Researcher: The target is a DUF2799 domain-containing protein from Vibrio: MKKLLWLVLLGGCANIDMPPTGSPSAWQAFGVQQGEQGKLKITQAQMLKQDEQGLMDEQLYQAYSQGYEQGRQQYCQQSAYLLGVSGKYYLGVCDDINIWFRQDYASGRHSTAGEL

The starting antibody Fv is: VH: QVQLVQSGAEVKKPGASVKVSCKASGYNITDNFINWMRQAPGQGLEWMGWIIPIFDLTKYADKFQGRVTFTLDTSISTAYMELSRLRSDDTAVYYCARPKGNGPVIAYWGQGTLVTVSS VL: DVVMTQSPLSLPVTLGQPASISCRSSQSLQDEFGGNLLHWYLQKPGQSPQLLIYKGSYRASGVPDRFSGSGSGTDFTLKISRVEAEDVGVYYCMQDYHFPPTFGQGTKLEIK

Modelled complex:
């Protein structure tokens, strides 16, 4: 179990502190947090691969997915330009709903080259 | 609805300083950045710099470096531009402005503040 | 600094006729995505500037479709298909790709 806990913290899911419960509300809140941070959406297959206690099912994934979309919509309301100024990475999660997000992000990165 | 409302016209003597205010409403002033421009009488527009409130970061055009200071008071949603050691060629209308949407494209402008510098 | 050169600087136009304003930049305004970071503003008499066209060719909200922008790289054009009395003012191109942002000298449009 200790080695597997370490493996759960590695890779694309390495920064994910998945809820230790079967609560749909906990999984929705986790989705919101992940979406608000601009992280890539985790697939159900990826979650099942790391679900050692067998808690993940369709209901929990749908709760996660609904929360993720809510958080992503909030994340994509920010200024892409200021995100670029900040130097934080942009993983592309807004490109399907705002065709200018990536370009405006790059403009922000360009505007402060050599200052941040 | 986003609005930027500036302080009234000012008359100054050479060597003085002026401080123009820009009050933001309809959004949280820390959610975007504020540009400052000026326009001398009968002349075109000139960019002076910007302030990014969330990073407490300012950037000035080279010709104003050392004479201009941008500040912010978030408690009253107001940005300030102070220009020192005024000269007669600093006579202009001064504008604050901010982008619309997620990018840098300036779309919301204050009404302008005429600063006249005369001896 | 990037120099933005407009022509003509004065544009008398007969009401209802087309108008065309050129803007040339001293450096390319095309970014790595093929977009052009060139914008057009109108300053009507006694008013603050207002955005007309952004990123070369996109109309800002509320701008009539008689306004169009075209061009790429260093050469850009603003066109008005039929000039109306409310179109009177000074037109500026502006770039924000290279630091610092710079404006053209302005084109004063008047009804003759």
């Amino acid at each position: 179990m200790k080695k597997l806990l370490w493996l759960v913290l590695l890779g694309g899911c390495a920064n994910i502190d998945m809820p230790p419960t079967g609560s749909p509300s906990a999984w929705q809140a986790f989705g919101v947090q992940q979406g608000e941070q601009g992280k890539l959406k985790i697939t159900q297959a990826q979650m099942l691969k790391q679900d050692e206690q067998g808690l993940m099912d369709e209901q929990l994934y749908q709760a996660y997915s609904q929360g993720y979309e809510q958080g992503r919509q909030q994340y994509c309301q920010q200024s892409a330009y200021l995100l670029g100024v900040s130097g934080k990475y942009y993983l592309g999660v807004c490109d399907d709903i705002n065709i200018w997000f990536r370009q405006d992000y790059a403009s922000g990165r360009h505007s402060t080259a050599g200052e941040l | 609805q986003v609005q930027l409302v500036q302080s009234g016209a000012e008359v100054k003597k050479p060597g003085a300083s002026v401080k123009v205010s820009c009050k933001a409403s309809g959004y949280n002033i820390t959610d975007n950045f504020i540009n400052w421009m000026r326009q001398a009488p009968g002349q075109g527009l000139e960019w002076m710099g910007w302030i990014i409130p969330i990073f407490d970061l300012t950037k000035y055009a080279d010709k104003f470096q050392g004479r201009v200071t941008f500040t912010l008071d978030t408690s009253i949603s107001t940005a300030y531009m102070e220009l020192s050691r005024l000269r007669s060629d600093d006579t202009a209308v001064y504008y604050c402005a901010r982008p619309k949407g997620n990018g840098p494209v300036i779309a919301y402008w204050g009404q302008g503040t005429l600063v006249t510098v005369s001896s | 600094d990037v120099v933005m050169t407009q022509s003509p600087l004065s544009l008398p136009v007969t009401l209802g006729q087309p108008a065309s304003i050129s803007c040339r930049s001293s450096q390319s305004l095309q970014d790595e995505f093929g977009g052009n970071l060139l914008h057009w503003y109108l300053q009507k008499p006694g008013q603050s500037p207002q955005l007309l066209i952004y990123k070369g060719s996109y109309r800002a909200s509320g701008v009539p479709d008689r306004f169009s922008g075209s061009g790429s790289g260093t050469d850009f054009t603003l066109k008005i298909s039929r000039v109306e009395a409310e179109d009177v003012g000074v037109y500026y191109c502006m770039q924000d790709y290279h630091f610092p942002p710079t404006f053209g000298q302005g084109t004063k449009l008047e009804i003759k």

Modeller: All structures and binding effects here are predicted; none are measured.

Researcher: Consider H:F33→L / L:P101→Y, numbering each chain sequentially, with H: for heavy, L: for light and target residues unprefixed. The start has no reliable pose to show the old contacts. Does the pair raise, lower or preserve binding?

Modeller: It raises predicted binding, and this design becomes the parent sequence. H:L33 in CDR-H1 packs against Y81 and L82, while L:Y101 in CDR-L3 hydrogen-bonds to Y81. Nonpolar packing and a polar partner plausibly suit that target tyrosine, though neither edit is isolated.

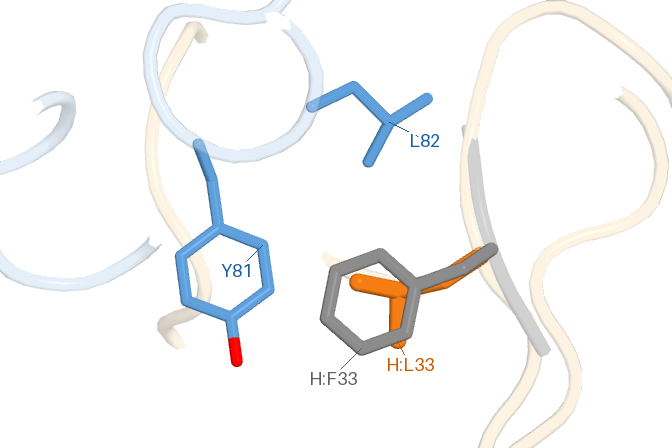
H:F33→L beside Y81 and L82, with the old side chain gray, the new one orange and target residues blue. Throughout, dashed lines are the polar contacts of just the one model drawn; some don't hold up in repeat predictions, and the text doesn't count them.

Researcher: H:L33 rests on Y81 and L82, and H:I54 in CDR-H2 grazes L82. Evaluate the effect of H:L33→G / H:I54→P on affinity.

Modeller: Predicted affinity decreases sharply, and no dependable pose emerges. Glycine removes the packing side chain, and proline may distort its loop.

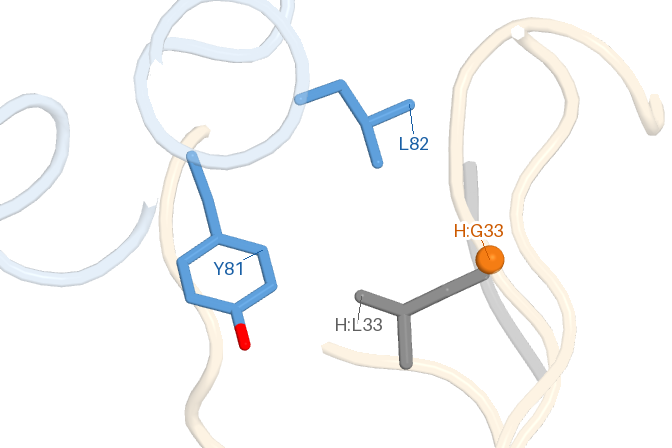
H:L33→G with target Y81 and L82.

Researcher: H:N102 in CDR-H3 hydrogen-bonds to N98 and the backbone of C76, Q77 and Q78. Its own backbone bonds to S79, A80 and Y81, and it touches F101. L:Y97 in CDR-L3 has no lasting contact. How would H:N102→E / L:Y97→F change engagement?

Modeller: It weakens modelled engagement. Glutamate loses the bonds to C76, Q77 and Q78 but keeps the rest. Unlike asparagine, it cannot donate hydrogen bonds to backbone carbonyls, which may matter in this pose.

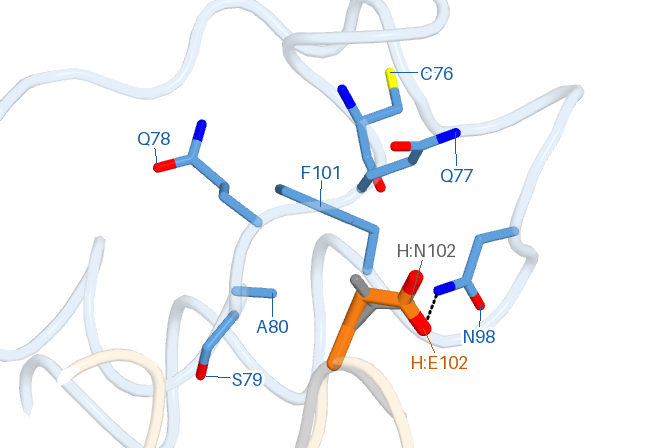
H:N102→E with target C76 through A80, N98 and F101.

Researcher: H:N102 has that same network, while L:K55 in CDR-L2 lies against W100 and Q103, hydrogen-bonds to Q103 and forms a salt bridge with D104. Tag H:N102→Q / L:K55→L as better, worse or tie.

Modeller: Far worse in the prediction, with no trustworthy pose. Leucine cannot pair with the charge of D104, and glutamine may misplace the amide. Either could be responsible.

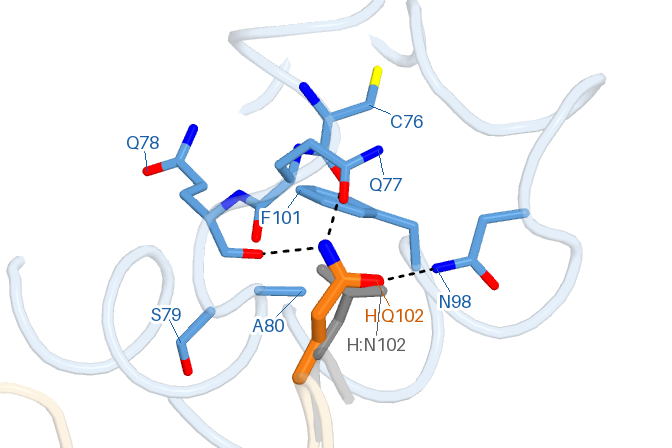
H:N102→Q with target C76 through A80, N98 and F101.

Researcher: H:P104 in CDR-H3 sits against Y81, and L:Y58 in CDR-L2 against W100. Does H:P104→I / L:Y58→M hold the target more tightly?

Modeller: Seemingly not; its predicted grip loosens greatly. The binder cannot be placed reliably, so losing an aromatic partner for W100 and reshaping CDR-H3 are only possible explanations.

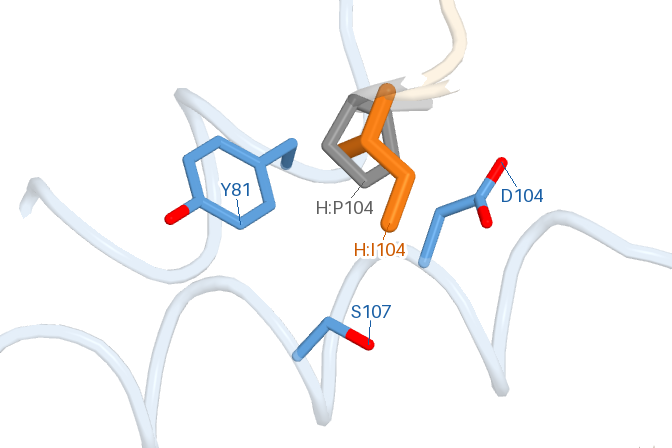
H:P104→I with target Y81, D104 and S107.

Researcher: H:F55 in CDR-H2 covers L82, V85 and S86, and L:F99 in CDR-L3 touches S111. Would you keep H:F55→H / L:F99→N or drop it?

Modeller: Drop it; predicted binding suffers. L:N99 hydrogen-bonds to the backbone of S111, but H:H55 makes no persistent contact. Histidine is probably too polar for the patch around L82 and V85.

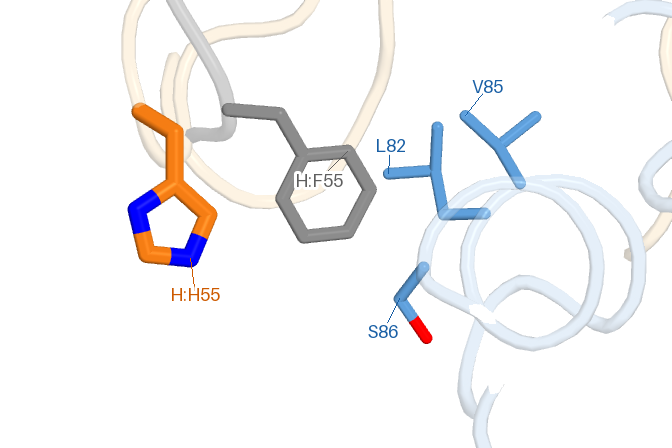
H:F55→H with target L82, V85 and S86.

Researcher: Consider H:G103→Y / H:P104→H / L:G35→V / L:F99→T. H:G103 in CDR-H3 skims Y81 and D104, and L:G35 in CDR-L1 skims Q103. H:P104 rests on Y81, and L:F99 on S111. Does this raise, lower or preserve binding?

Modeller: It raises computed binding, so all four edits enter the parent sequence. H:Y103 packs against W100, and L:V35 against W100 and Q103. H:H104 contacts Y81 and D104, bonding to the latter through its backbone, while L:T99 has no stable contact.

Nearby, framework residue L:Y54 now meets W100. H:N102 loses its bonds to C76, Q77 and Q78 and gains a backbone bond to N98. Filling the space around W100 likely helps, but no single edit can take the credit.

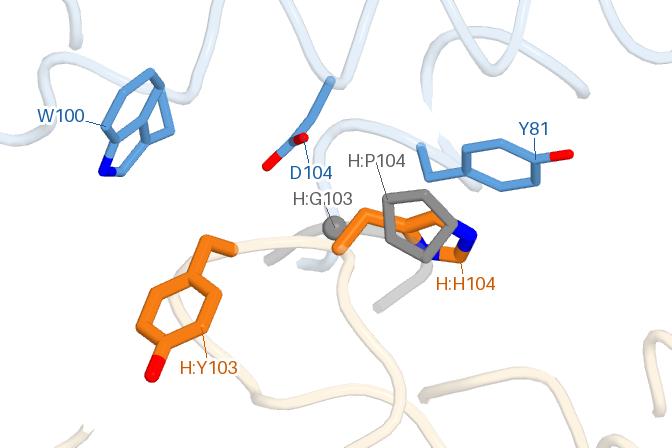
H:P104→H and H:G103→Y with target Y81, W100 and D104.

Researcher: H:T30 in CDR-H1 only brushes L82, and H:G101 in CDR-H3 only brushes Q78. Evaluate the effect of H:T30→N / H:G101→T on affinity.

Modeller: Expected affinity increases, and both edits join the parent sequence. H:N30 remains marginal, whereas H:T101 packs against Q78. That added surface is the likelier cause, although the edits come together.

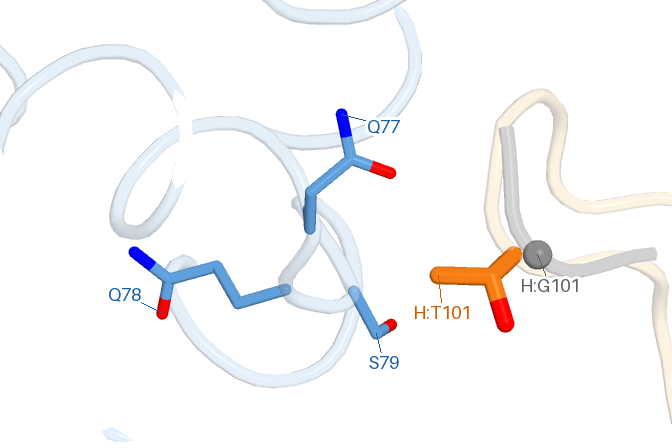
H:G101→T with target Q77, Q78 and S79.

Researcher: H:L33 contacts Y81 and L82, and H:Y103 contacts W100. How would H:L33→Y / H:Y103→H change engagement?

Modeller: It weakens predicted engagement. H:Y33 keeps Y81 but loses L82. H:H103 still meets W100, but H:H104 loses its backbone bond to D104. Leucine may fit H:33 better than an aromatic ring, consistent with the starting phenylalanine, though the CDR-H3 edit could also contribute.

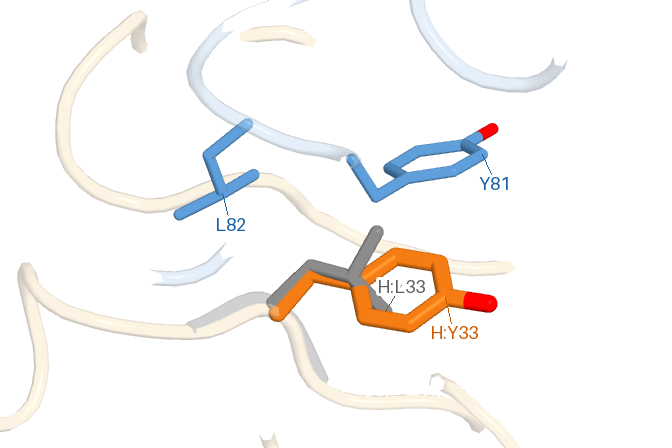
H:L33→Y with target Y81 and L82.

Researcher: H:Y103 leans on W100, while H:H104 touches Y81 and D104 and makes that backbone bond. Is H:Y103→H / H:H104→P better, worse or a tie?

Modeller: Much worse, as modelled. Both positions keep their packing partners, and H:H103 adds a hydrogen bond to D104. However, proline has no backbone NH, and the backbone bond to D104 disappears. So do the H:T101 contact with Q78 and the H:N102 bond to N98, suggesting that the edits unsettle the wider loop.

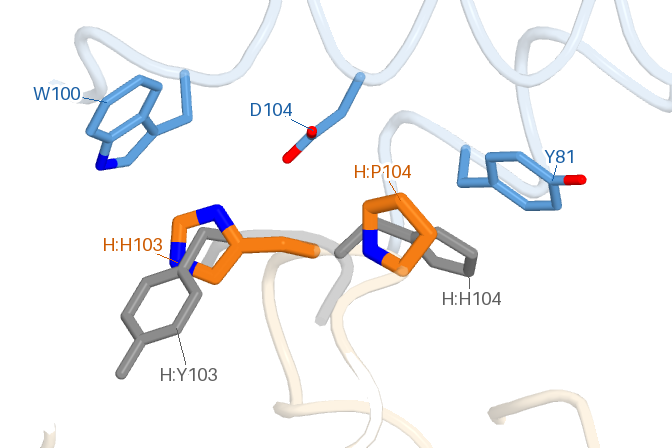
H:H104→P and H:Y103→H with target Y81, W100 and D104.

Researcher: H:T58 in CDR-H2 has no regular target partner, and L:D31 in CDR-L1 hydrogen-bonds to Q103. Does H:T58→S / L:D31→Y hold on more tightly?

Modeller: Seemingly not; its computed grip is far looser, and its placement is uncertain. A bulky tyrosine may not fit where the short aspartate accepts a bond from Q103.

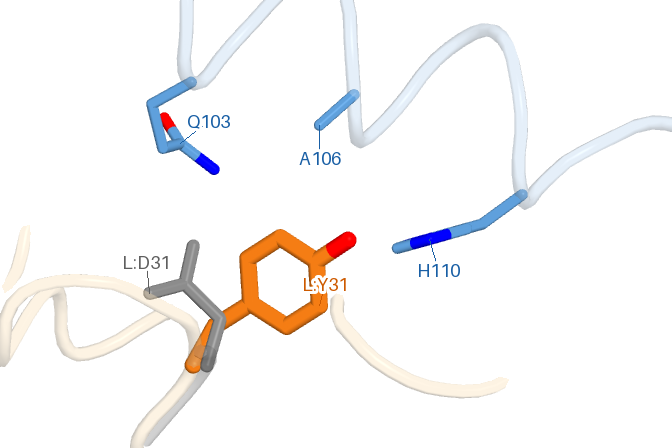
L:D31→Y laid onto the parent's pose, with target Q103, A106 and H110.

Researcher: H:N32 in CDR-H1 grazes S79 and L82. L:K55 touches W100, bonds to Q103 and pairs with D104. Would you keep H:N32→L / L:K55→R or drop it?

Modeller: Drop it; binding is expected to suffer. H:L32 stays peripheral. Arginine retains W100 and the salt bridge but loses the Q103 bond, while H:L33 slips off L82 and H:T101 off Q78. Positive charge alone may not be enough at L:55.

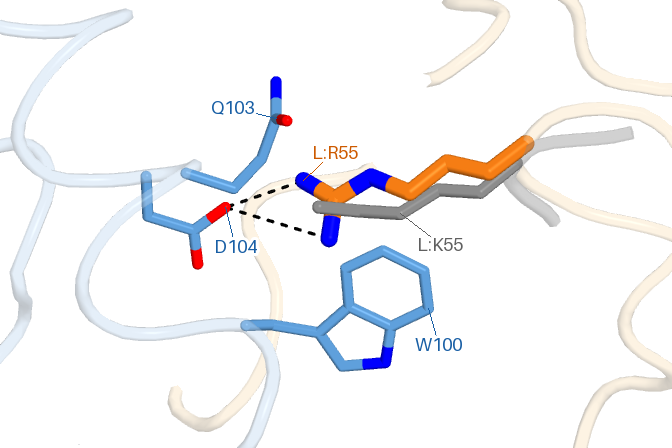
L:K55→R with target W100, Q103 and D104.

Researcher: Consider H:N30→G / H:N102→Y. H:N30 skims L82, and H:N102 bonds to N98 through its backbone. Does this raise, lower or preserve binding?

Modeller: It roughly preserves predicted binding, so the parent sequence stays. H:G30 still skims L82. H:Y102 keeps the backbone bond, adds a bond to the backbone of I97 and packs against N98 and W100, but H:L33 loses L82. Gains and losses may cancel, and asparagine is perhaps more replaceable now that its earlier side-chain bonds are gone.

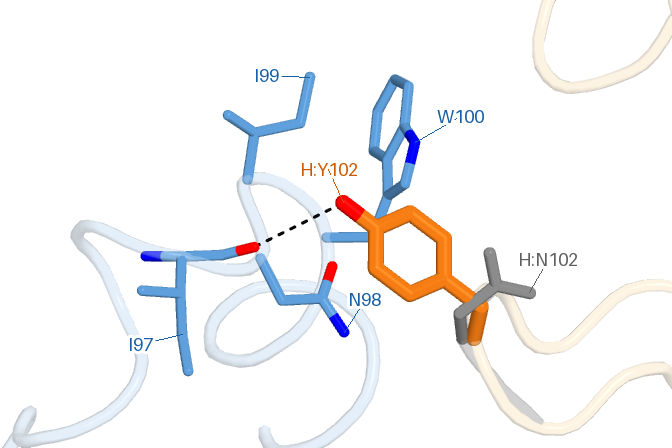
H:N102→Y with target I97, N98, I99 and W100.

Researcher: Evaluate the effect of H:N32→V / H:W50→Y / L:L37→I / L:Y58→R on affinity. H:N32 lightly touches S79 and L82, H:W50 in CDR-H2 grazes Y81, and L:L37 in CDR-L1 brushes Q103 and S107. L:Y58 packs against W100.

Modeller: Predicted affinity decreases steeply, leaving no reliable pose to inspect. As with methionine earlier, replacing the L:Y58 ring may cost packing against W100, but the other edits cloud that inference.

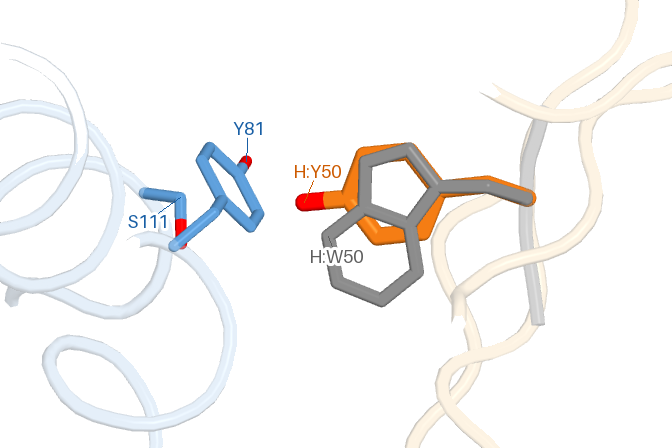
H:W50→Y laid onto the parent's pose, with target Y81 and S111.

Researcher: Which design ranks best overall?

Modeller: The one carrying H:T30→N / H:F33→L / H:G101→T / H:G103→Y / H:P104→H / L:G35→V / L:F99→T / L:P101→Y. It is predicted to bind far better than the start, with a confidently modelled interface: VH: QVQLVQSGAEVKKPGASVKVSCKASGYNINDNLINWMRQAPGQGLEWMGWIIPIFDLTKYADKFQGRVTFTLDTSISTAYMELSRLRSDDTAVYYCARPKTNYHVIAYWGQGTLVTVSS VL: DVVMTQSPLSLPVTLGQPASISCRSSQSLQDEFGVNLLHWYLQKPGQSPQLLIYKGSYRASGVPDRFSGSGSGTDFTLKISRVEAEDVGVYYCMQDYHTPYTFGQGTKLEIK

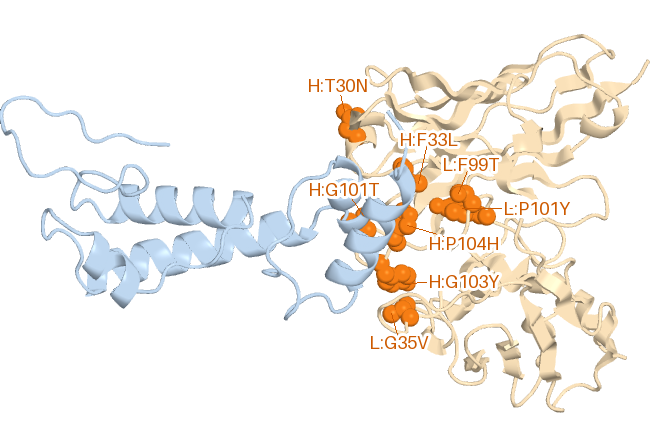
The final complex, with the target pale blue, the binder pale orange and side chains differing from the start as orange spheres.

Researcher: What does this target want from a binder?

Modeller: The predictions favor nonpolar side chains along the helix bearing Y81, L82 and V85, supplied by H:L33, H:I52 and H:F55. They also favor surrounding W100 with the rings of H:Y103, L:Y54 and L:Y58 and the compact L:V35, while L:F33 covers R102, Q103 and A106.

Polar partners complete the interface: L:D31 for Q103, L:K55 for Q103 and D104, and H:K59 for E115. In CDR-H3, H:T101 offers Q78 a small side chain, and the backbones of H:N102 and H:H104 bond to N98 and D104.

Since the edits come in groups, the cautions are tentative. The predictions disfavor glycine or aromatics at H:33, histidine at H:55 or H:103, restoring proline at H:104, bulk at L:31, and replacing L:K55 or L:Y58.